# Shaping a nanobody against a winged helix-turn-helix regulator

The starting design is a 126-residue nanobody that rests mainly its CDR2 and CDR3 loops on a winged helix-turn-helix transcriptional regulator from Streptomyces.

Starting nanobody: QVQLVESGGGLVQAGGSLRLSCAASGRTSSRYSMGWFRQAQGKEREFVATIYLNTGITYYTNSVKGRFTISRDDATNTVYLQMNSLKPEDTAIYYCAAGRPGFTYLIEKPSAYDYWGQGTQVTVSS

Target: MYATLGPQAARTFLAADTFDRDSPTRAVLGHVTNRWASLILAALTEGPYRYSALHHRIGGISQQMLSRNLKSLVGYGLVDRSKQANFPPHVTYTLTARGAELAEPLCALIHRVGAHAHELLQDQAESPTASKRHAPTSMTAEEGDPA

The predicted pose of the binder on its target:
Amino acid sequence: MYATLGPQAARTFLAADTFDRDSPTRAVLGHVTNRWASLILAALTEGPYRYSALHHRIGGISQQMLSRNLKSLVGYGLVDRSKQANFPPHVTYTLTARGAELAEPLCALIHRVGAHAHELLQDQAESPTASKRHAPTSMTAEEGDPA
Amino acid sequence: QVQLVESGGGLVQAGGSLRLSCAASGRTSSRYSMGWFRQAQGKEREFVATIYLNTGITYYTNSVKGRFTISRDDATNTVYLQMNSLKPEDTAIYYCAAGRPGFTYLIEKPSAYDYWGQGTQVTVSS
């Protein structure tokens, strides 16, 4: 017996242009689902952030990549950049309503990835096409070394 | 779960000051926002102020900016609302609230908050 997909199954219709190389859907999808944009959107579901706090929250992001992705997300109206008039004025980044709408499925994806991450990485390292470097893993094994 | 207990309400003359406290017990998370709503007689509960516990970022409704200050004491798990230059229109029951309104467009919505105190009366006489 299949578990039903839940209330949103009837809403998983993809936009007609989803697979067109130059479509608006593909262009926006790339800016929303890239490694850093998805993490930025996910972090902002926790609440507002100042730039430096967001940089610290997302380990490994460079200032160049953070600034580039924030500018893109603000330009799409998914992130709001505003000054707070309290105590010293400061710039704060928050999700807009539309940004929150897109962040929800991204967080669900990230959650699912996290639940399987160790297994997926192990499977990749043991793939028959994994890069060598080398030395065999056993006497006559044909498996390559983990990448 | 989280329990919230307000204190510090009372009667004060216009122009005076009061400090409200909200002590939280139970498990709190740095991802909570804690804040204050108020309800005047015959009106809907309205947002006053909130503070995000992970970043310390604060928000205020326009009518209290410059007069009210929200703050917290991490050691005692307590949030304060310092109310200065009080006006008769600030008269209301003040409620402490905690939740994860995550998105700033939700901070003014009572439905975004999971836990509520019983309220404390603030009365400002002219």

Every verdict on binding comes from a predicted interface score, and the structures too are computed, not measured. Residues are numbered sequentially along each chain, not by an antibody scheme.

In CDR2, Tyr52, Thr55, Ile57 and Tyr59 cover the target loop from Gly47 to Arg50, while the backbone of Thr58 hydrogen-bonds to target Gln84. In CDR3, Phe103, Thr104 and Tyr105 lie across target Thr45 and a stretch running from strand residue Thr94 to helical Ala100. In CDR1, Arg31 forms a salt bridge with target Glu46 but sits near the like charge of target Arg57.

Each step makes one mutation in the nanobody, starting from the running best.

## CDR1 and CDR3 near target Glu46

Q: Binder Tyr32, in CDR1, has no lasting contact with the target. What does Tyr32Lys do?

A: It is predicted to weaken binding greatly and is dropped. No reliable pose emerges, so contacts cannot explain the loss. The aromatic ring may support the binder's own loops in a way lysine cannot.

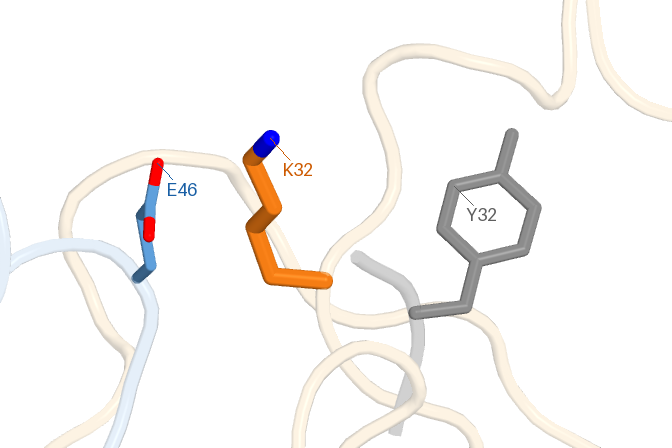
Tyr32Lys is shown near target Glu46, with the old side chain gray, the new one orange and the target blue. Throughout, dashed lines are the polar contacts of just the one model drawn; the description keeps to bonds found in a majority of the models.

Q: Binder Gly102, in CDR3, grazes the target from Leu44 to Pro48. How does Gly102Arg fare?

A: It scores below the running best and is set aside. The variant cannot be placed with confidence. Probably a long, charged side chain has little room where the backbone passes so near the target.

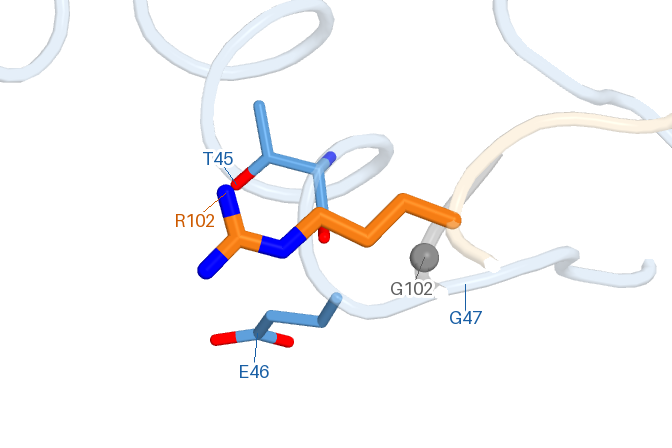
Gly102Arg is shown with target Thr45, Glu46 and Gly47.

## CDR2 and the target loop around Pro48

Q: Binder Tyr52 rests on target Gly47 and Pro48. What follows when Tyr52Phe removes its hydroxyl?

A: The modelled interaction gets stronger, and this becomes the running best. Phe52 keeps the same partners. Binder Asn54 now lies against target Gly47, and both Asn54 and Thr55 hydrogen-bond to the backbone of target Pro48. Binder Arg31 loses its salt bridge to target Glu46, along with its closeness to target Arg57. The ring seems to be what matters, and shedding the hydroxyl may let its neighbours settle against the target backbone.

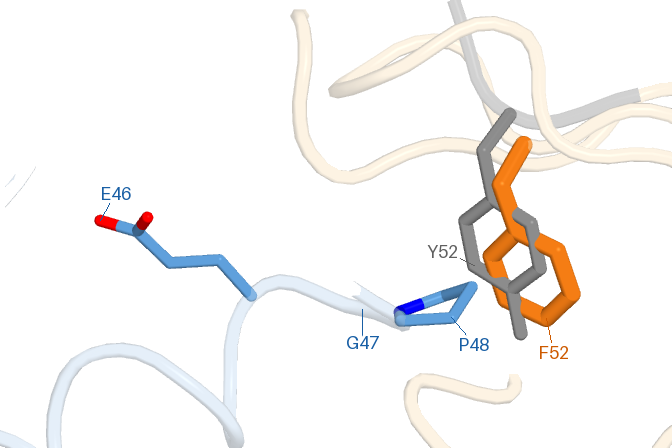
Tyr52Phe appears beside target Glu46, Gly47 and Pro48.

Q: Binder Thr55 now hydrogen-bonds to the backbone of target Pro48 and touches target Tyr49. What is the effect of Thr55Val?

A: The mutation is predicted to be very harmful, so threonine stays. No dependable pose is found. Valine has nearly the same shape but no hydroxyl, which suggests that the hydrogen bond is important.

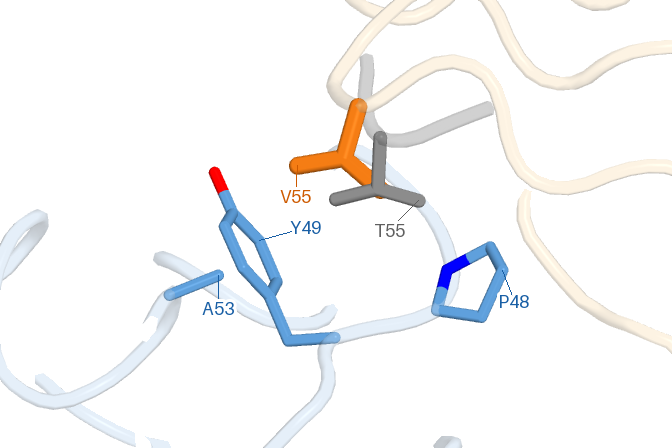
Thr55Val is drawn with target Pro48, Tyr49 and Ala53.

Q: Binder Ile57 lies against target Pro48, Tyr49 and Arg50. What happens when Ile57Asp puts a negative charge near that arginine?

A: The variant scores far below the running best and is discarded. Its placement is uncertain. Any attraction to target Arg50 probably fails to repay the loss of isoleucine's nonpolar bulk against the loop.

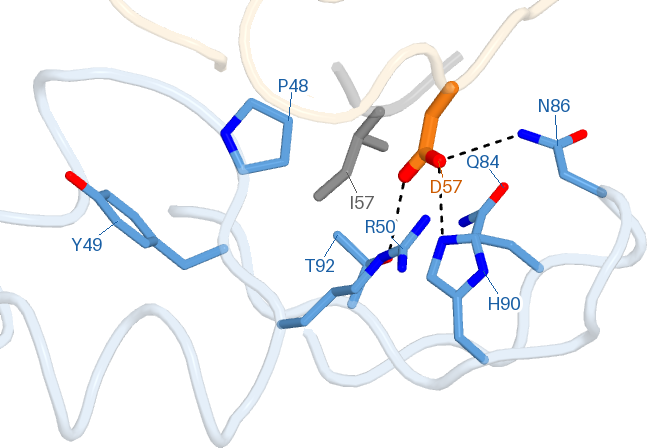
Ile57Asp is shown among target Pro48, Tyr49, Arg50, Gln84, Asn86, His90 and Thr92.

Q: Binder Asn54 touches target Glu46 and Gly47 and hydrogen-bonds to the backbone of Pro48. How does Asn54Lys compare?

A: It is predicted to bind more weakly, and asparagine remains. Lys54 still touches target Glu46, but it loses the backbone hydrogen bond and meets the positive charge of target Arg57. Both changes plausibly contribute, so a nearby acid is not reason enough to add a base.

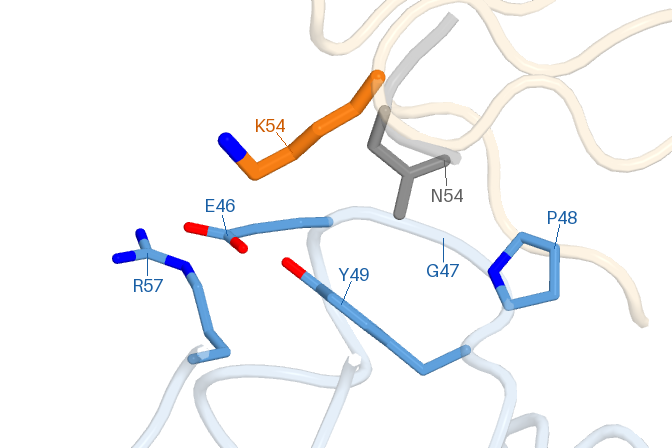
Asn54Lys appears with target Glu46, Gly47, Pro48, Tyr49 and Arg57.

Q: Ile57Val trims a carbon from the binder side chain that spans target Pro48, Tyr49 and Arg50. What results?

A: The modelled interaction gets much weaker, and isoleucine is retained. There is no trustworthy pose to inspect. Since valine and aspartate both fare badly, the position seems to need isoleucine's reach and shape, with nonpolar character alone being insufficient.

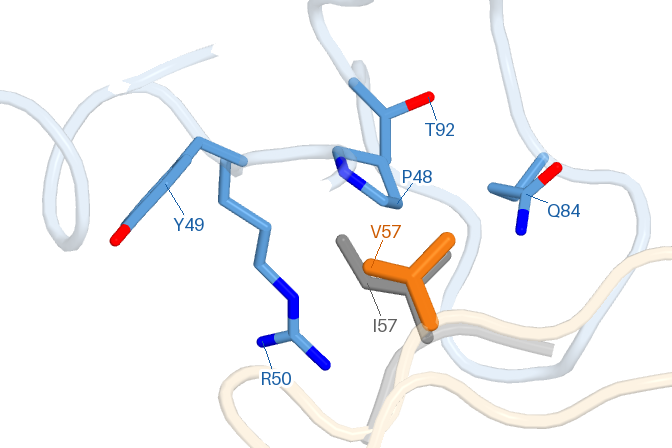
Ile57Val is drawn with target Pro48, Tyr49, Arg50, Gln84 and Thr92.

Q: Binder Phe52 covers target Gly47 and Pro48. What does Phe52Met do?

A: It is predicted to weaken binding sharply and is not kept. The variant finds no convincing pose. Tyrosine and phenylalanine both offer a flat ring, which probably fits the glycine and proline surface better than a flexible chain does.

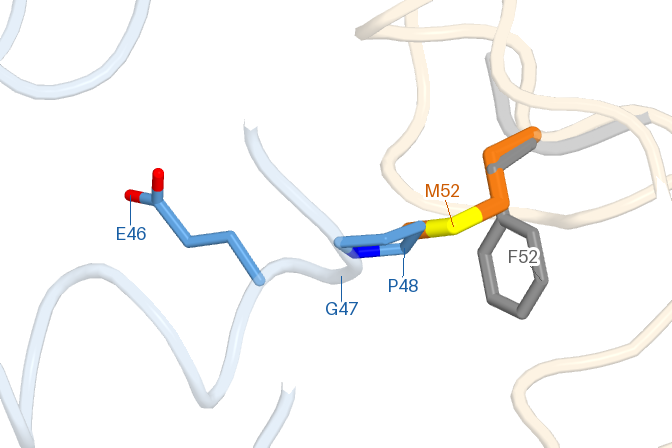
Phe52Met, laid onto the earlier design's pose, is shown with target Glu46, Gly47 and Pro48.

Q: Binder Tyr59 also leans on target Pro48. How does Tyr59Leu turn out?

A: This step scores far below the running best, so tyrosine stays. The complex cannot be modelled reliably. Aromatic rings often stack well on proline, and branched leucine may be unable to reproduce that fit.

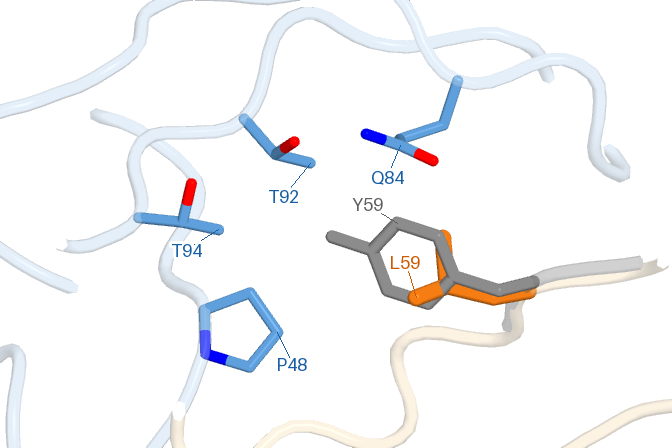
Tyr59Leu appears beside target Pro48, Gln84, Thr92 and Thr94.

## CDR3, CDR1 and the target helices

Q: In the running best, Tyr105 of CDR3 contacts target Thr96 and Ala97. What comes of Tyr105Phe?

A: The variant is predicted to bind more tightly and becomes the running best, carrying Phe52 with it. Phe105 keeps those contacts and also reaches target Ala100. Elsewhere, binder Asn54 meets target Tyr49, and binder Gly102 forms a backbone-to-backbone hydrogen bond with target Thr45. A wholly nonpolar ring likely suits the helix's alanines and may help seat CDR3.

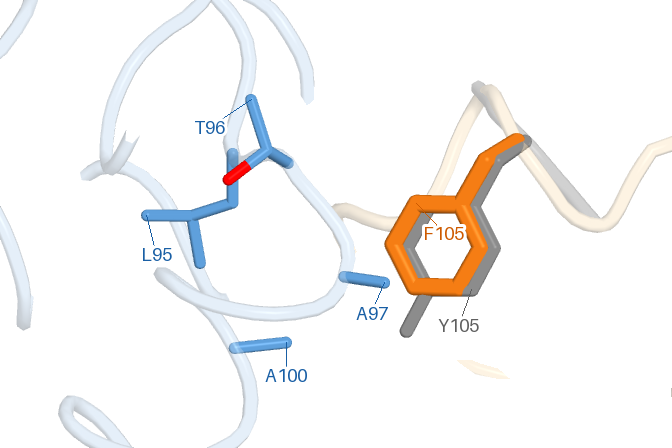
Tyr105Phe is shown with target Leu95, Thr96, Ala97 and Ala100.

Q: Binder Ser30, in CDR1, only brushes target Glu46. What is the effect of Ser30Asn?

A: It is predicted to be harmless but brings no clear gain, so serine stays. Asn30 makes no persistent target contact, which suggests that this position contributes little to the interface.

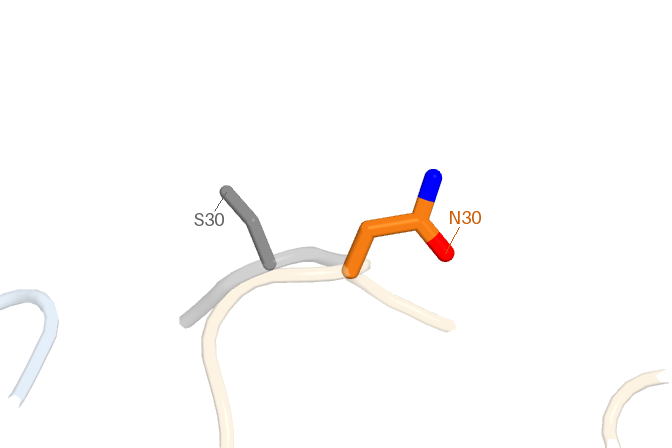
Ser30Asn is shown alone, with no target residue close enough to draw.

Q: Binder Tyr32 still lacks a stable target contact. How does Tyr32Lys fare with Phe52 and Phe105 in place?

A: The modelled interaction again gets much weaker, and the mutation is dropped. Lys32 merely grazes target Glu46. Binder Asn54 loses its packing against target Gly47 and Tyr49 and its hydrogen bond to the Pro48 backbone, bonding to Tyr49 instead. Binder Tyr59 and Thr104 gain contacts with target Pro48 and Thr45, respectively. These scattered shifts fit the idea that Tyr32 helps organize the neighbouring loops.

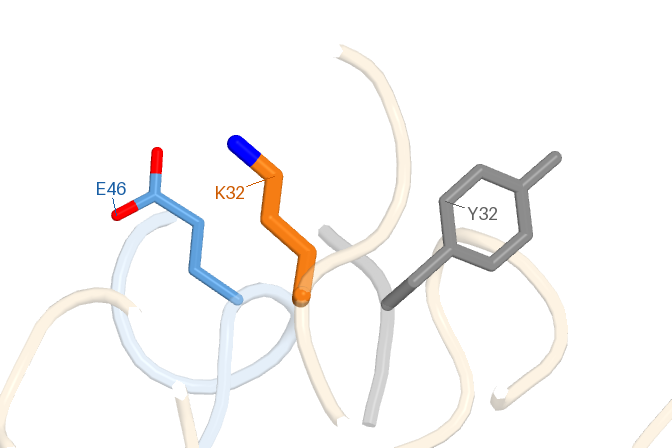
Tyr32Lys is drawn beside target Glu46.

Q: Binder Pro101, in CDR3, sits against target Glu46. What does Pro101Asn do?

A: It is predicted to be helpful and joins the running best. Asn101 itself only skims target Thr45, while binder Tyr32 now rests on target Glu46. The benefit may be indirect: removing proline's rigid ring could let the loop relax and give the tyrosine access to the target.

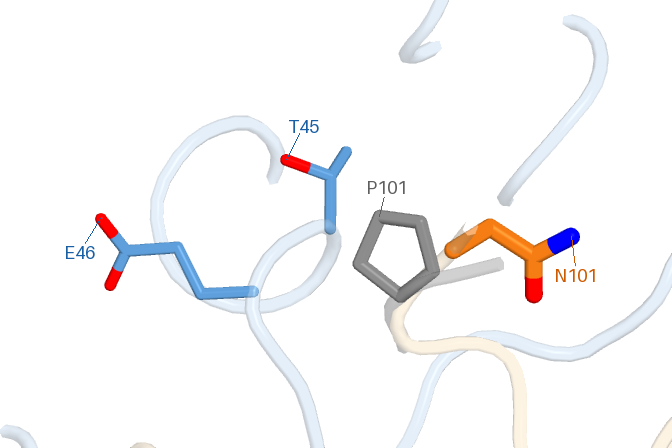
Pro101Asn appears with target Thr45 and Glu46.

Q: Binder Phe105 now lies across target Leu95, Thr96, Ala97 and Ala100. What follows from Phe105Gly?

A: The variant is predicted to bind far more weakly, so phenylalanine is kept. Gly105 has no sustained target contact. Although binder Phe103 picks up target Thr96, binder Tyr32 and Asn54 lose their packing against target Glu46 and Tyr49, respectively. The hydrogen bond between binder Gly102 and target Thr45 also disappears. The ring probably anchors CDR3, whereas glycine leaves the patch bare and loosens the loop.

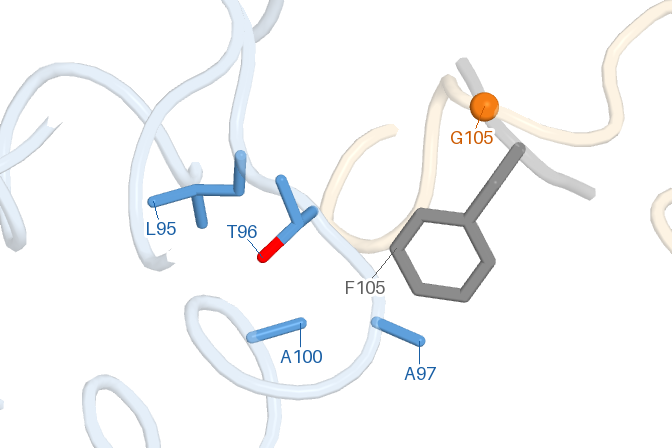
Phe105Gly is drawn with target Leu95, Thr96, Ala97 and Ala100.

Q: Binder Gly99, in CDR3, makes no consistent contact with the target. How does Gly99Ser compare?

A: It scores about level with the running best and is not carried forward. Ser99 likewise has no regular target partner, and the loop appears to have room for a small side chain here.

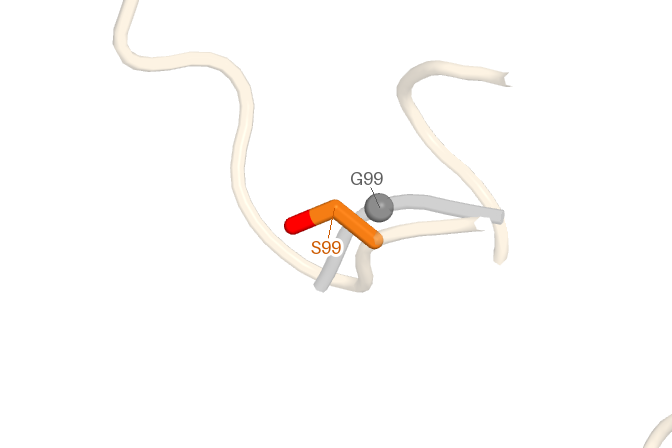
Gly99Ser is shown with no target residue near enough to include.

## The whole interface

The overall best design combines Tyr52Phe, Pro101Asn and Tyr105Phe. It scores far above the start, and its interface is predicted with confidence.

Final nanobody: QVQLVESGGGLVQAGGSLRLSCAASGRTSSRYSMGWFRQAQGKEREFVATIFLNTGITYYTNSVKGRFTISRDDATNTVYLQMNSLKPEDTAIYYCAAGRNGFTFLIEKPSAYDYWGQGTQVTVSS

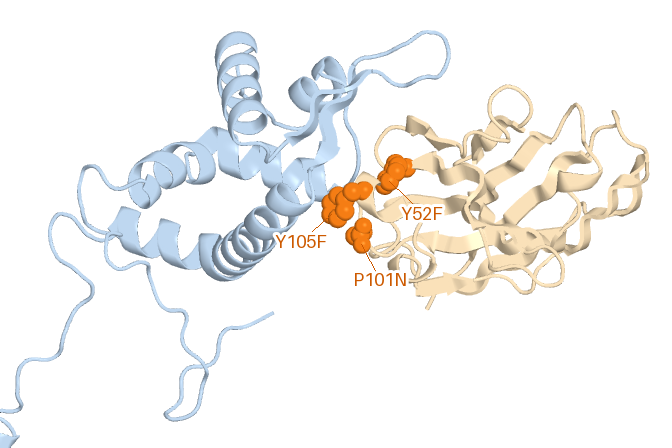
The final complex shows the target in pale blue and the binder in pale orange, with the side chains that differ from the start as orange spheres.

On the target loop from Gly47 to Arg50, the predictions favor aromatic rings at binder positions 52 and 59, with phenylalanine preferred at 52, and the full reach of Ile57. They also favor small, neutral hydrogen-bonding side chains, Asn54 and Thr55, that can engage the target backbone.

On the patch formed by target Thr45 and the stretch from Thr94 to Ala100, binder Phe103, Thr104 and Phe105 carry the modelled packing, though only position 105 is varied. Here the predictions favor a nonpolar ring at 105, glycine at 102 and asparagine over proline at 101, with Tyr32 retained nearby.

They argue against lysine at binder positions 32 and 54, arginine at 102, shortening Ile57, removing the hydroxyl of Thr55, and giving up the rings at 52, 59 or 105.